We began with an antibody Fv set against SPT4, a transcription elongation factor homolog from Saliceae. Every structure and binding effect here was predicted by a model, and none is an experimental finding.

The target: MGSAAAQIPTSFGHELRACLRCRLVKTYDQFRESGCENCPFFKMDEDHERVVDCTTPNFTGIISVMDPSRSWAARWLRIGRFVPGCYTLAVSEALPEDLQNLCEDERVPYIPPKRV

The starting design: VH: DVQLQESGPSLVKPSQTLSLTCSVTGDSVDNGFWSWIRKFPGNRLEYMGYVFFEGFIFYNPSLKSRISITRDTSKNQYYLDLNSVTTEDTATYYCANIANDYWGQGTLVTVSA VL: DIVLTQSPATLSVTPGNSVSLSCRASQSVSASLHWYQQKSHESPRLLIKYATLRESGIPSRFSGSGSGTDFTLSINSVETEDFGMYFCQQTKGWLTTFGGGTKLEIK

Here is the predicted structure of the unmutated complex.
Amino acid sequence: MGSAAAQIPTSFGHELRACLRCRLVKTYDQFRESGCENCPFFKMDEDHERVVDCTTPNFTGIISVMDPSRSWAARWLRIGRFVPGCYTLAVSEALPEDLQNLCEDERVPYIPPKRV
Amino acid sequence: DVQLQESGPSLVKPSQTLSLTCSVTGDSVDNGFWSWIRKFPGNRLEYMGYVFFEGFIFYNPSLKSRISITRDTSKNQYYLDLNSVTTEDTATYYCANIANDYWGQGTLVTVSA
Amino acid sequence: DIVLTQSPATLSVTPGNSVSLSCRASQSVSASLHWYQQKSHESPRLLIKYATLRESGIPSRFSGSGSGTDFTLSINSVETEDFGMYFCQQTKGWLTTFGGGTKLEIK
């Protein structure tokens, strides 16, 4: 990658999905072709069913975090060490259990949204 | 367990405003994209638009001058207003969250004098 | 607007036989093509998402294929409950659009 930044959504609407781990927002096609820049271990670009398993359409709010040099924005980016990109404020589903185990195996943090 | 239910008049006169309510249970209208879709006689489906998180809306350009989609998160409802209707607006109107395949039952609205 | 053309408009089939329904897009929609069933007096029901992924609870006799502009919904061994309207929908463009539908009816 020539840049540390994630892809920017090419359209806005029904095709948007949010990564269940890092909350990065991209279109289905972007996740299918390039995966999640923060979560390459999900391998969404190798197994397209992983896109639907690791991302959700059930999210609220979108913010753009495009200036990693700003110290107040870096606090949000340093949680999980995420790249610049578009992010949702919240997701309402949890990552499937087998993919939560994958996060443990990869030693990356995962914080579920709420307990049901 | 997510349910969407349309409500509103079944008969509207030409030149009036068609107003419908979608009541949502089991999920928050603040979550995701909430749409209106209509089906005309003859089975043609037309996507009308969505409302999302504050400040984000999308309207079908063919309806842009007449349509408004709004929400009230305290009631967990969202709304369709279609101004200046004609008989060509007679259709079954659905509220929907397409990405989750949530659809209301649909409500037939007839526009006639 | 991305136009979806479904063919045939009507397909008559004897239960137990297999059928294929076509949806062609006026420009590439990649894999962002979805199939719905709608029976009389019901709301649409998603069958296949993203061209090939069967929705939860949908019988395995339904399958989807295609990418880009040409898409197919296949129903292996049609059952009497399968008769009704079938619509394709694309979500690649900023304005989602639907095909004109294929009516599947008993022969």

Numbering is sequential along each chain. I'll call antibody residues heavy or light, and all others belong to the target.

The heavy chain sat across two target loops, with aromatic side chains around Phe12, Gly13 and His14, and backbone hydrogen bonds from CDR-H1 to Phe59 and Thr60. The light chain met a helical patch containing Tyr28, Asp29, Arg32 and Val52. Each step started from the baseline, our best design so far.

## Step 1: Light S30H

First came light S30H, at a serine that hydrogen-bonded to Asp29. The mutation was predicted to be neutral, so the baseline stayed. Histidine kept the bond and also packed against Asp29, apparently adding little.

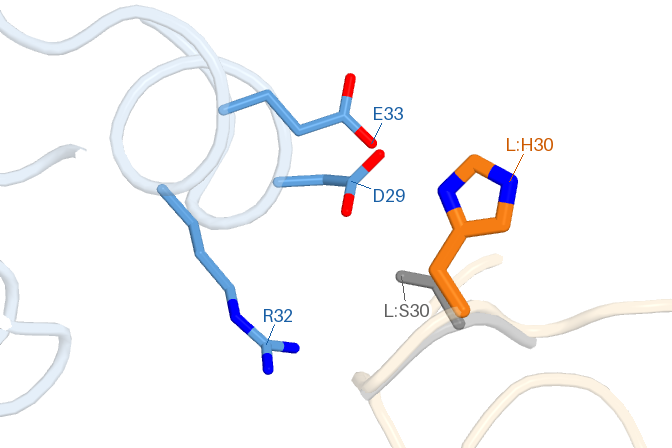
Light S30H near Asp29, Arg32 and Glu33, with the old side chain gray, the new one orange and target residues blue. The close-ups each come from a single predicted structure, whose polar contacts are dashed; some don't hold up in repeat predictions, and the text doesn't count them.

## Step 2: Light K92F

Light K92F replaced a lysine that formed a salt bridge with that same Asp29. Predicted binding was about the same, and we kept the lysine. Phenylalanine only grazed Ser11, which suggests the salt bridge was dispensable.

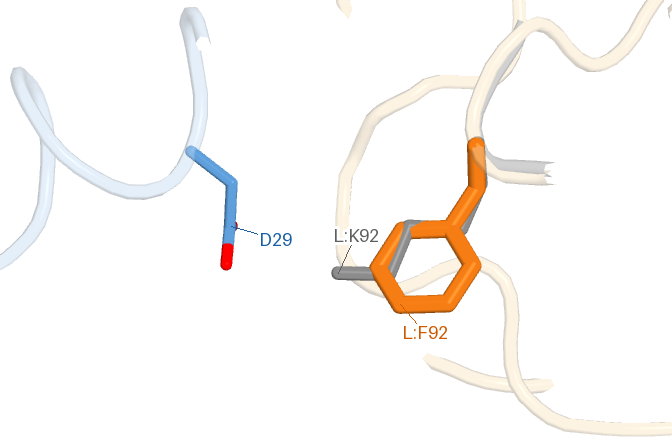
Light K92F beside Asp29.

## Step 3: Heavy N31K, light S32E

Next, heavy N31K came with light S32E. The asparagine had brushed Phe59, Thr60 and Ser92, while the serine had no stable contact. Predicted binding was far weaker, and the pair was dropped. The antibody could not be placed reliably; perhaps one or both new charges were poorly accommodated.

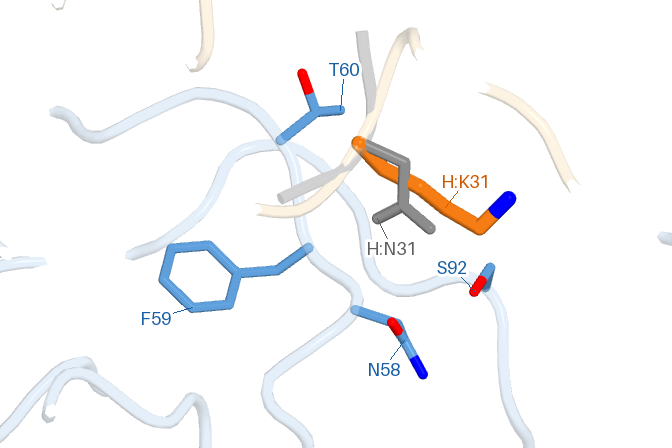
Heavy N31K near Asn58, Phe59, Thr60 and Ser92.

## Step 4: Heavy Y50L, light L53V

Heavy Y50L changed a tyrosine that hydrogen-bonded to the Phe12 backbone and lay against Gly13; light L53V changed a leucine skimming Tyr28 and Val52. Together they were predicted to be strongly deleterious. No trustworthy pose emerged. Losing the tyrosine's ring and hydroxyl is a plausible cause, though that mutation was never tested alone.

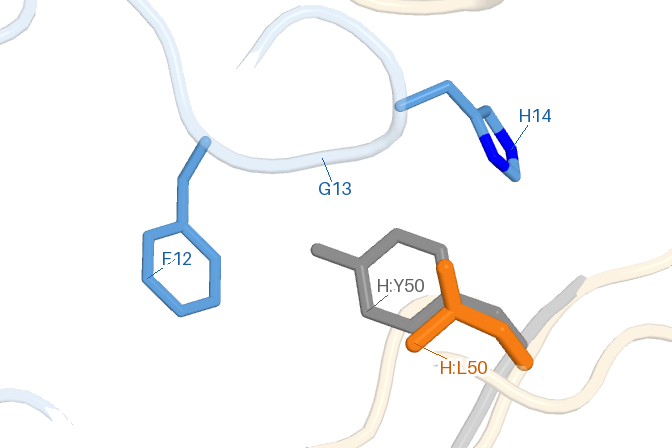
Heavy Y50L, overlaid on the baseline pose, with Phe12, Gly13 and His14.

## Step 5: Heavy D27I/A99M

Now consider heavy D27I/A99M. The aspartate had hardly reached Asn58, and the alanine rested on Pro57. Predicted binding was stronger, and this became the baseline.

Methionine reached both His14 and Pro57, while isoleucine only brushed Asn58 and Ser92. A long, flexible, nonpolar side chain may have filled the space between the two loops. But neighbouring contacts shifted too, and we can't credit either mutation separately.

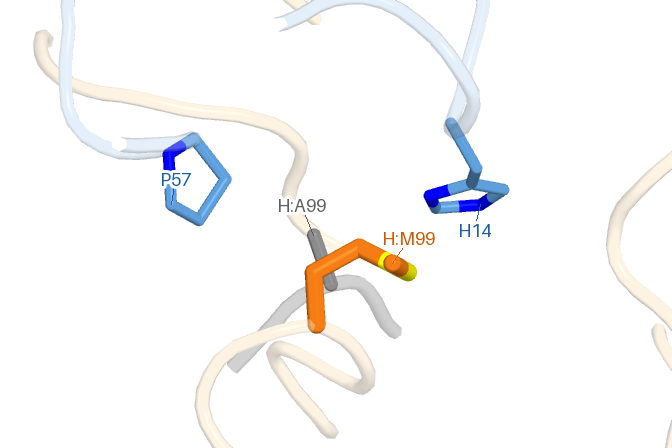
Heavy A99M with His14 and Pro57.

## Step 6: Light L53S/K92N

Light L53S/K92N replaced a leucine now packed against Glu49 and Val52, along with the lysine paired with Asp29. This gave far weaker predicted binding and was set aside. The pose was uncertain. Since step 2 tolerated losing the salt bridge, I'd suspect the lost leucine packing or the asparagine itself.

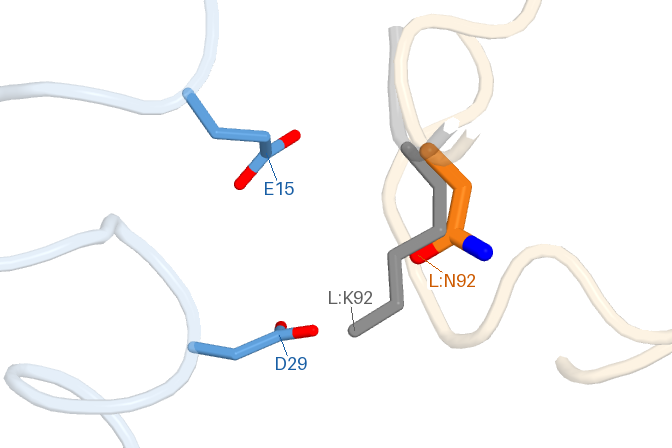
Light K92N, overlaid on the baseline pose, with Glu15 and Asp29.

## Step 7: Light S32N/Y50R

Before light S32N/Y50R, the serine hydrogen-bonded to Glu15, and the tyrosine bonded to Arg17 while lying against Tyr28 and Val52. The pair was predicted to be severely deleterious. We had no dependable structure to read, but putting an arginine near Arg17 could have traded aromatic packing for charge repulsion.

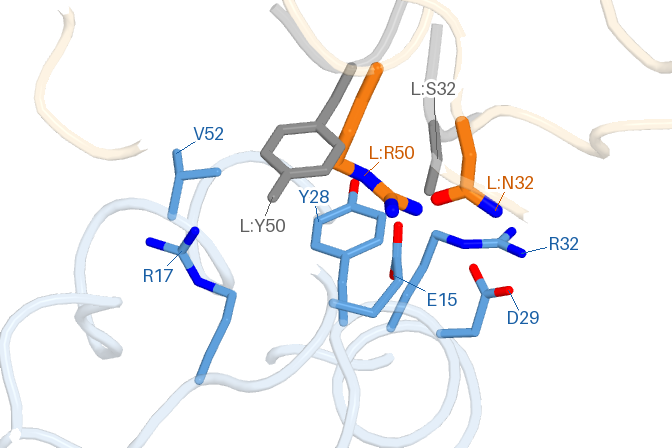
Light S32N/Y50R, overlaid on the baseline pose, with Glu15, Arg17, Tyr28 and Val52.

## Step 8: Heavy D30N/G32N

Heavy D30N/G32N altered an aspartate holding Thr60 through backbone and side chain, and a glycine bonded backbone to backbone with Phe59. Predicted binding weakened, so the baseline stood.

Heavy Asn30 lost steady contact, and heavy Asn32 bonded to Asn58 instead. New contacts elsewhere, including heavy Asn31 to Thr60, apparently did not make up for the original backbone pairing.

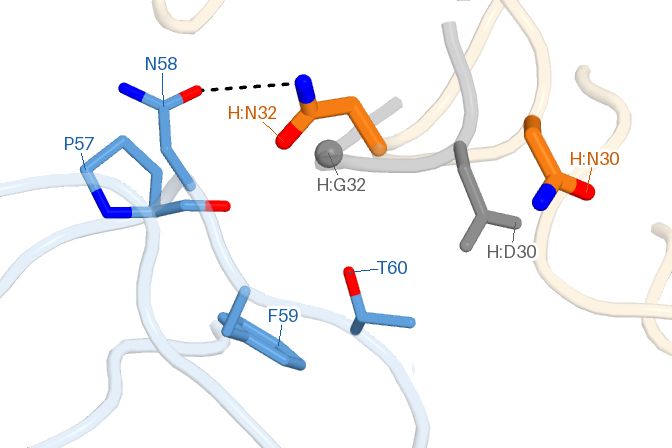
Heavy D30N/G32N along Pro57, Asn58, Phe59 and Thr60.

## Step 9: Heavy F33Y/N100K

What about heavy F33Y/N100K? The phenylalanine had packed against Gly13 and His14, and the asparagine had hydrogen-bonded to Asn58. The prediction was neutral, and neither was kept.

Tyrosine retained the packing and bonded to the Gly13 backbone; lysine lay along Pro57 and Asn58 and formed a salt bridge with Glu93. The cost of desolvating polar groups, plus lost hydrogen bonds to Asn58 and Thr60, may have cancelled those gains.

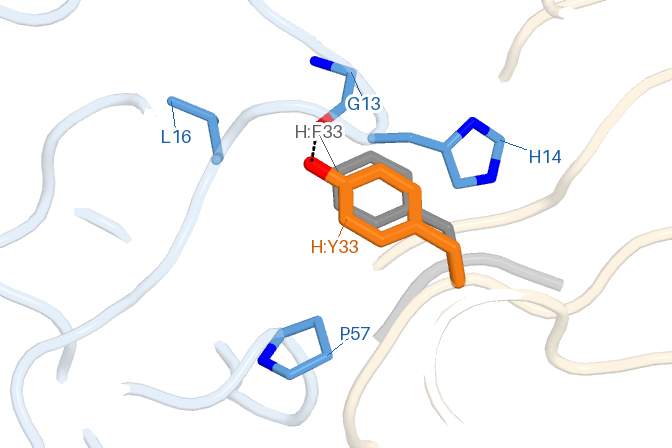
Heavy F33Y with Gly13, His14, Leu16 and Pro57.

## Step 10: Heavy N31Y/F53G

Heavy N31Y/F53G exchanged an asparagine resting on Asn58 and Ser92, and a phenylalanine resting on Gly61 and Ile62. The combination was predicted to be beneficial, and we carried both forward.

Tyrosine spread across Asn58 to Thr60 and Ala90 to Ser92, while glycine made no lasting contact. The broad ring's packing probably outweighed the loss, although glycine may also have relaxed its own loop.

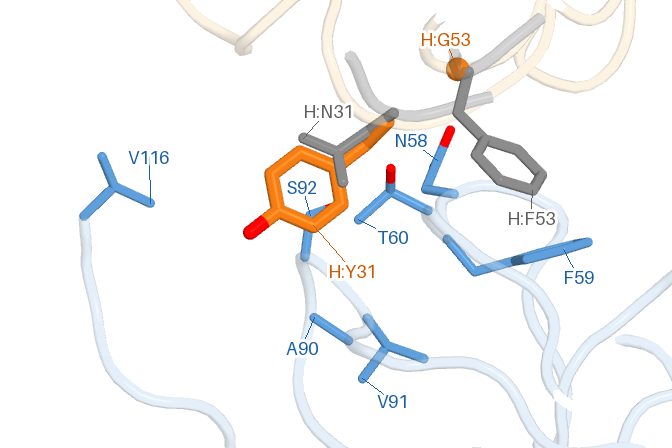
Heavy N31Y/F53G with Asn58 to Thr60 and Ala90 to Ser92.

## Step 11: Heavy F33I, light T96H

Heavy F33I removed a ring lying against Gly13, His14 and Phe59, while light T96H replaced a threonine just touching His14. Binding was predicted to be far weaker. The complex had no reliable arrangement. Given that tyrosine was tolerated at heavy 33, that site may need a flat ring, though the added histidine could also have interfered.

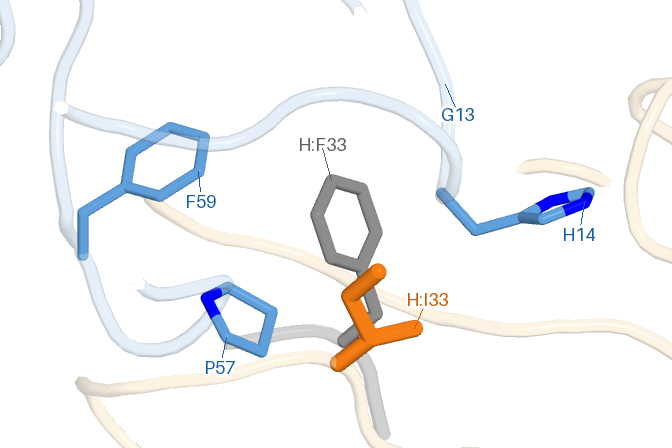
Heavy F33I, overlaid on the baseline pose, with Gly13, His14, Pro57 and Phe59.

## Step 12: Heavy G32R, light S30V

Heavy G32R and light S30V changed the glycine paired with Phe59 and the serine bonded to Asp29. The prediction was strongly deleterious, and we discarded both. Arginine bonded to Asn58 in place of Phe59, valine merely grazed Asp29 and Arg32, and heavy Met99 came off Pro57. Loosening both chains' attachments likely contributed.

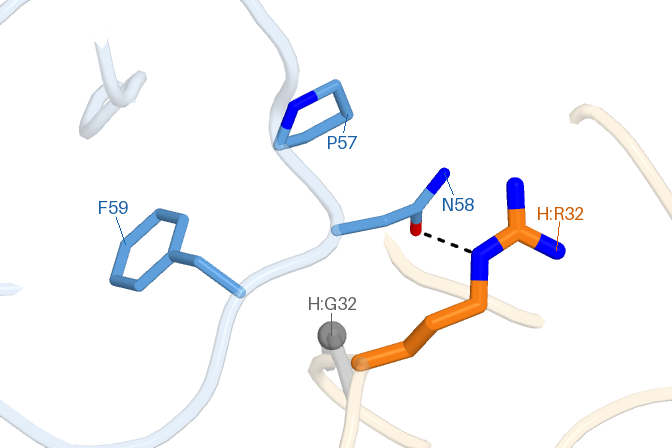
Heavy G32R beside Pro57, Asn58 and Phe59.

## Step 13: Light A31V/T96Y

Light A31V/T96Y enlarged two residues in marginal contact with Arg32 and His14, respectively. Predicted binding came out weaker, leaving the baseline unchanged. Yet valine packed against Tyr28 and Arg32, and tyrosine against His14. The contacts don't explain this one.

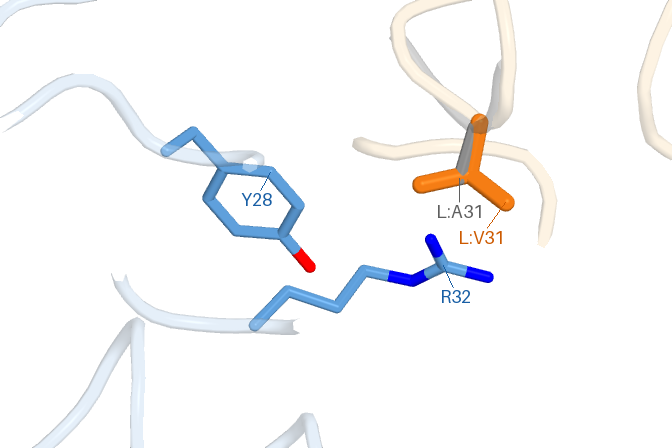
Light A31V with Tyr28 and Arg32.

## Step 14: Heavy I27V

Heavy I27V trimmed the isoleucine that brushed Asn58 and Ser92. Stronger predicted binding made this the new baseline. Valine had no persistent target contact, so the interface offered no clear reason; an effect on the antibody's own loop is possible.

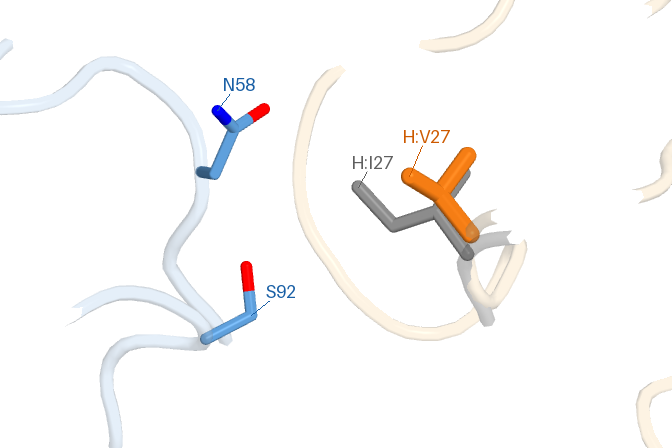
Heavy I27V with Asn58 and Ser92.

## Step 15: Heavy G32Y, light T91R

Heavy G32Y replaced the glycine bonded to Phe59, and light T91R a threonine packed against His14. Predicted binding became far weaker, and neither was retained.

Arginine still met His14, and tyrosine touched Asn58 and bonded to Ser92. However, the backbone bonds to Phe59 and Thr60 vanished, and heavy Tyr31 left Asn58 and Phe59. The added bulk probably displaced CDR-H1.

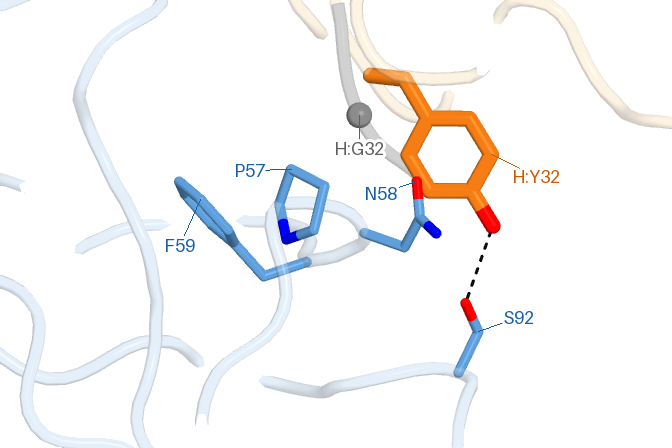
Heavy G32Y with Pro57, Asn58, Phe59 and Ser92.

## Step 16: Heavy F56L/N100T

Heavy F56L/N100T changed a phenylalanine lying against Phe12 and the asparagine bonded to Asn58. This was predicted to be deleterious, so the baseline held. Leucine lost contact, threonine only skimmed Pro57 and Asn58, and heavy Phe33 and heavy Tyr47 let go of Phe12 and His14, respectively. The smaller side chains may have lacked the reach.

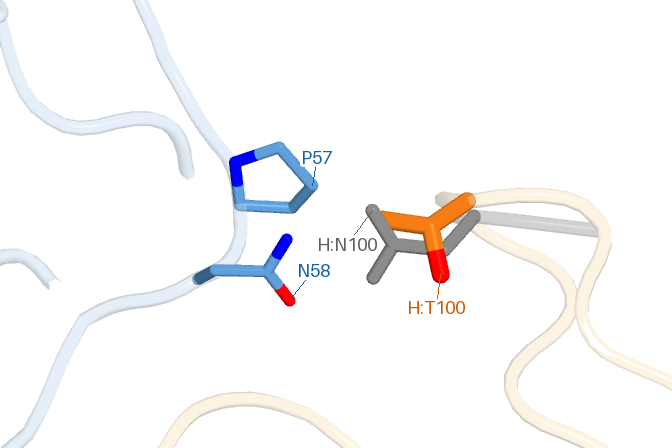
Heavy N100T beside Pro57 and Asn58.

## What this target wants

Our best design came from step 14. It carried heavy D27V/N31Y/F53G/A99M with an unchanged light chain, and had a confidently modelled interface and far stronger predicted binding than the start.

The final design: VH: DVQLQESGPSLVKPSQTLSLTCSVTGVSVDYGFWSWIRKFPGNRLEYMGYVFGEGFIFYNPSLKSRISITRDTSKNQYYLDLNSVTTEDTATYYCANIMNDYWGQGTLVTVSA VL: DIVLTQSPATLSVTPGNSVSLSCRASQSVSASLHWYQQKSHESPRLLIKYATLRESGIPSRFSGSGSGTDFTLSINSVETEDFGMYFCQQTKGWLTTFGGGTKLEIK

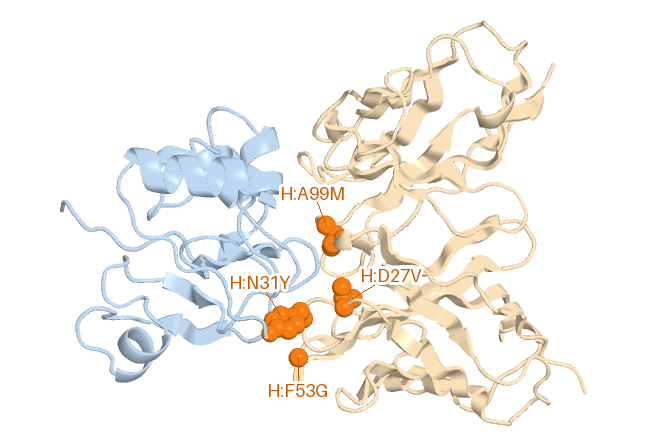
The final complex, with the target pale blue, the antibody pale orange and side chains that differ from the start as orange spheres.

So what should you take away? The predictions favored aromatic rings around Phe12 to His14, at heavy 33, 47, 50, 52 and 56. They also favored a broad ring at heavy 31 and a long nonpolar side chain at heavy 99, though each arrived with a partner mutation. Only valine over isoleucine at heavy 27 was an isolated gain. Heavy Asn100 supplied a hydrogen bond to Asn58, while light Tyr50 and light Leu53 provided hydrophobic cover for Val52.

The predictions also favored keeping glycine at heavy 32: every replacement, always made alongside another mutation, lost the Phe59 backbone bond and weakened predicted binding. They argued against swapping the central rings for aliphatic side chains, and against counting on new charges or extra contacts to help.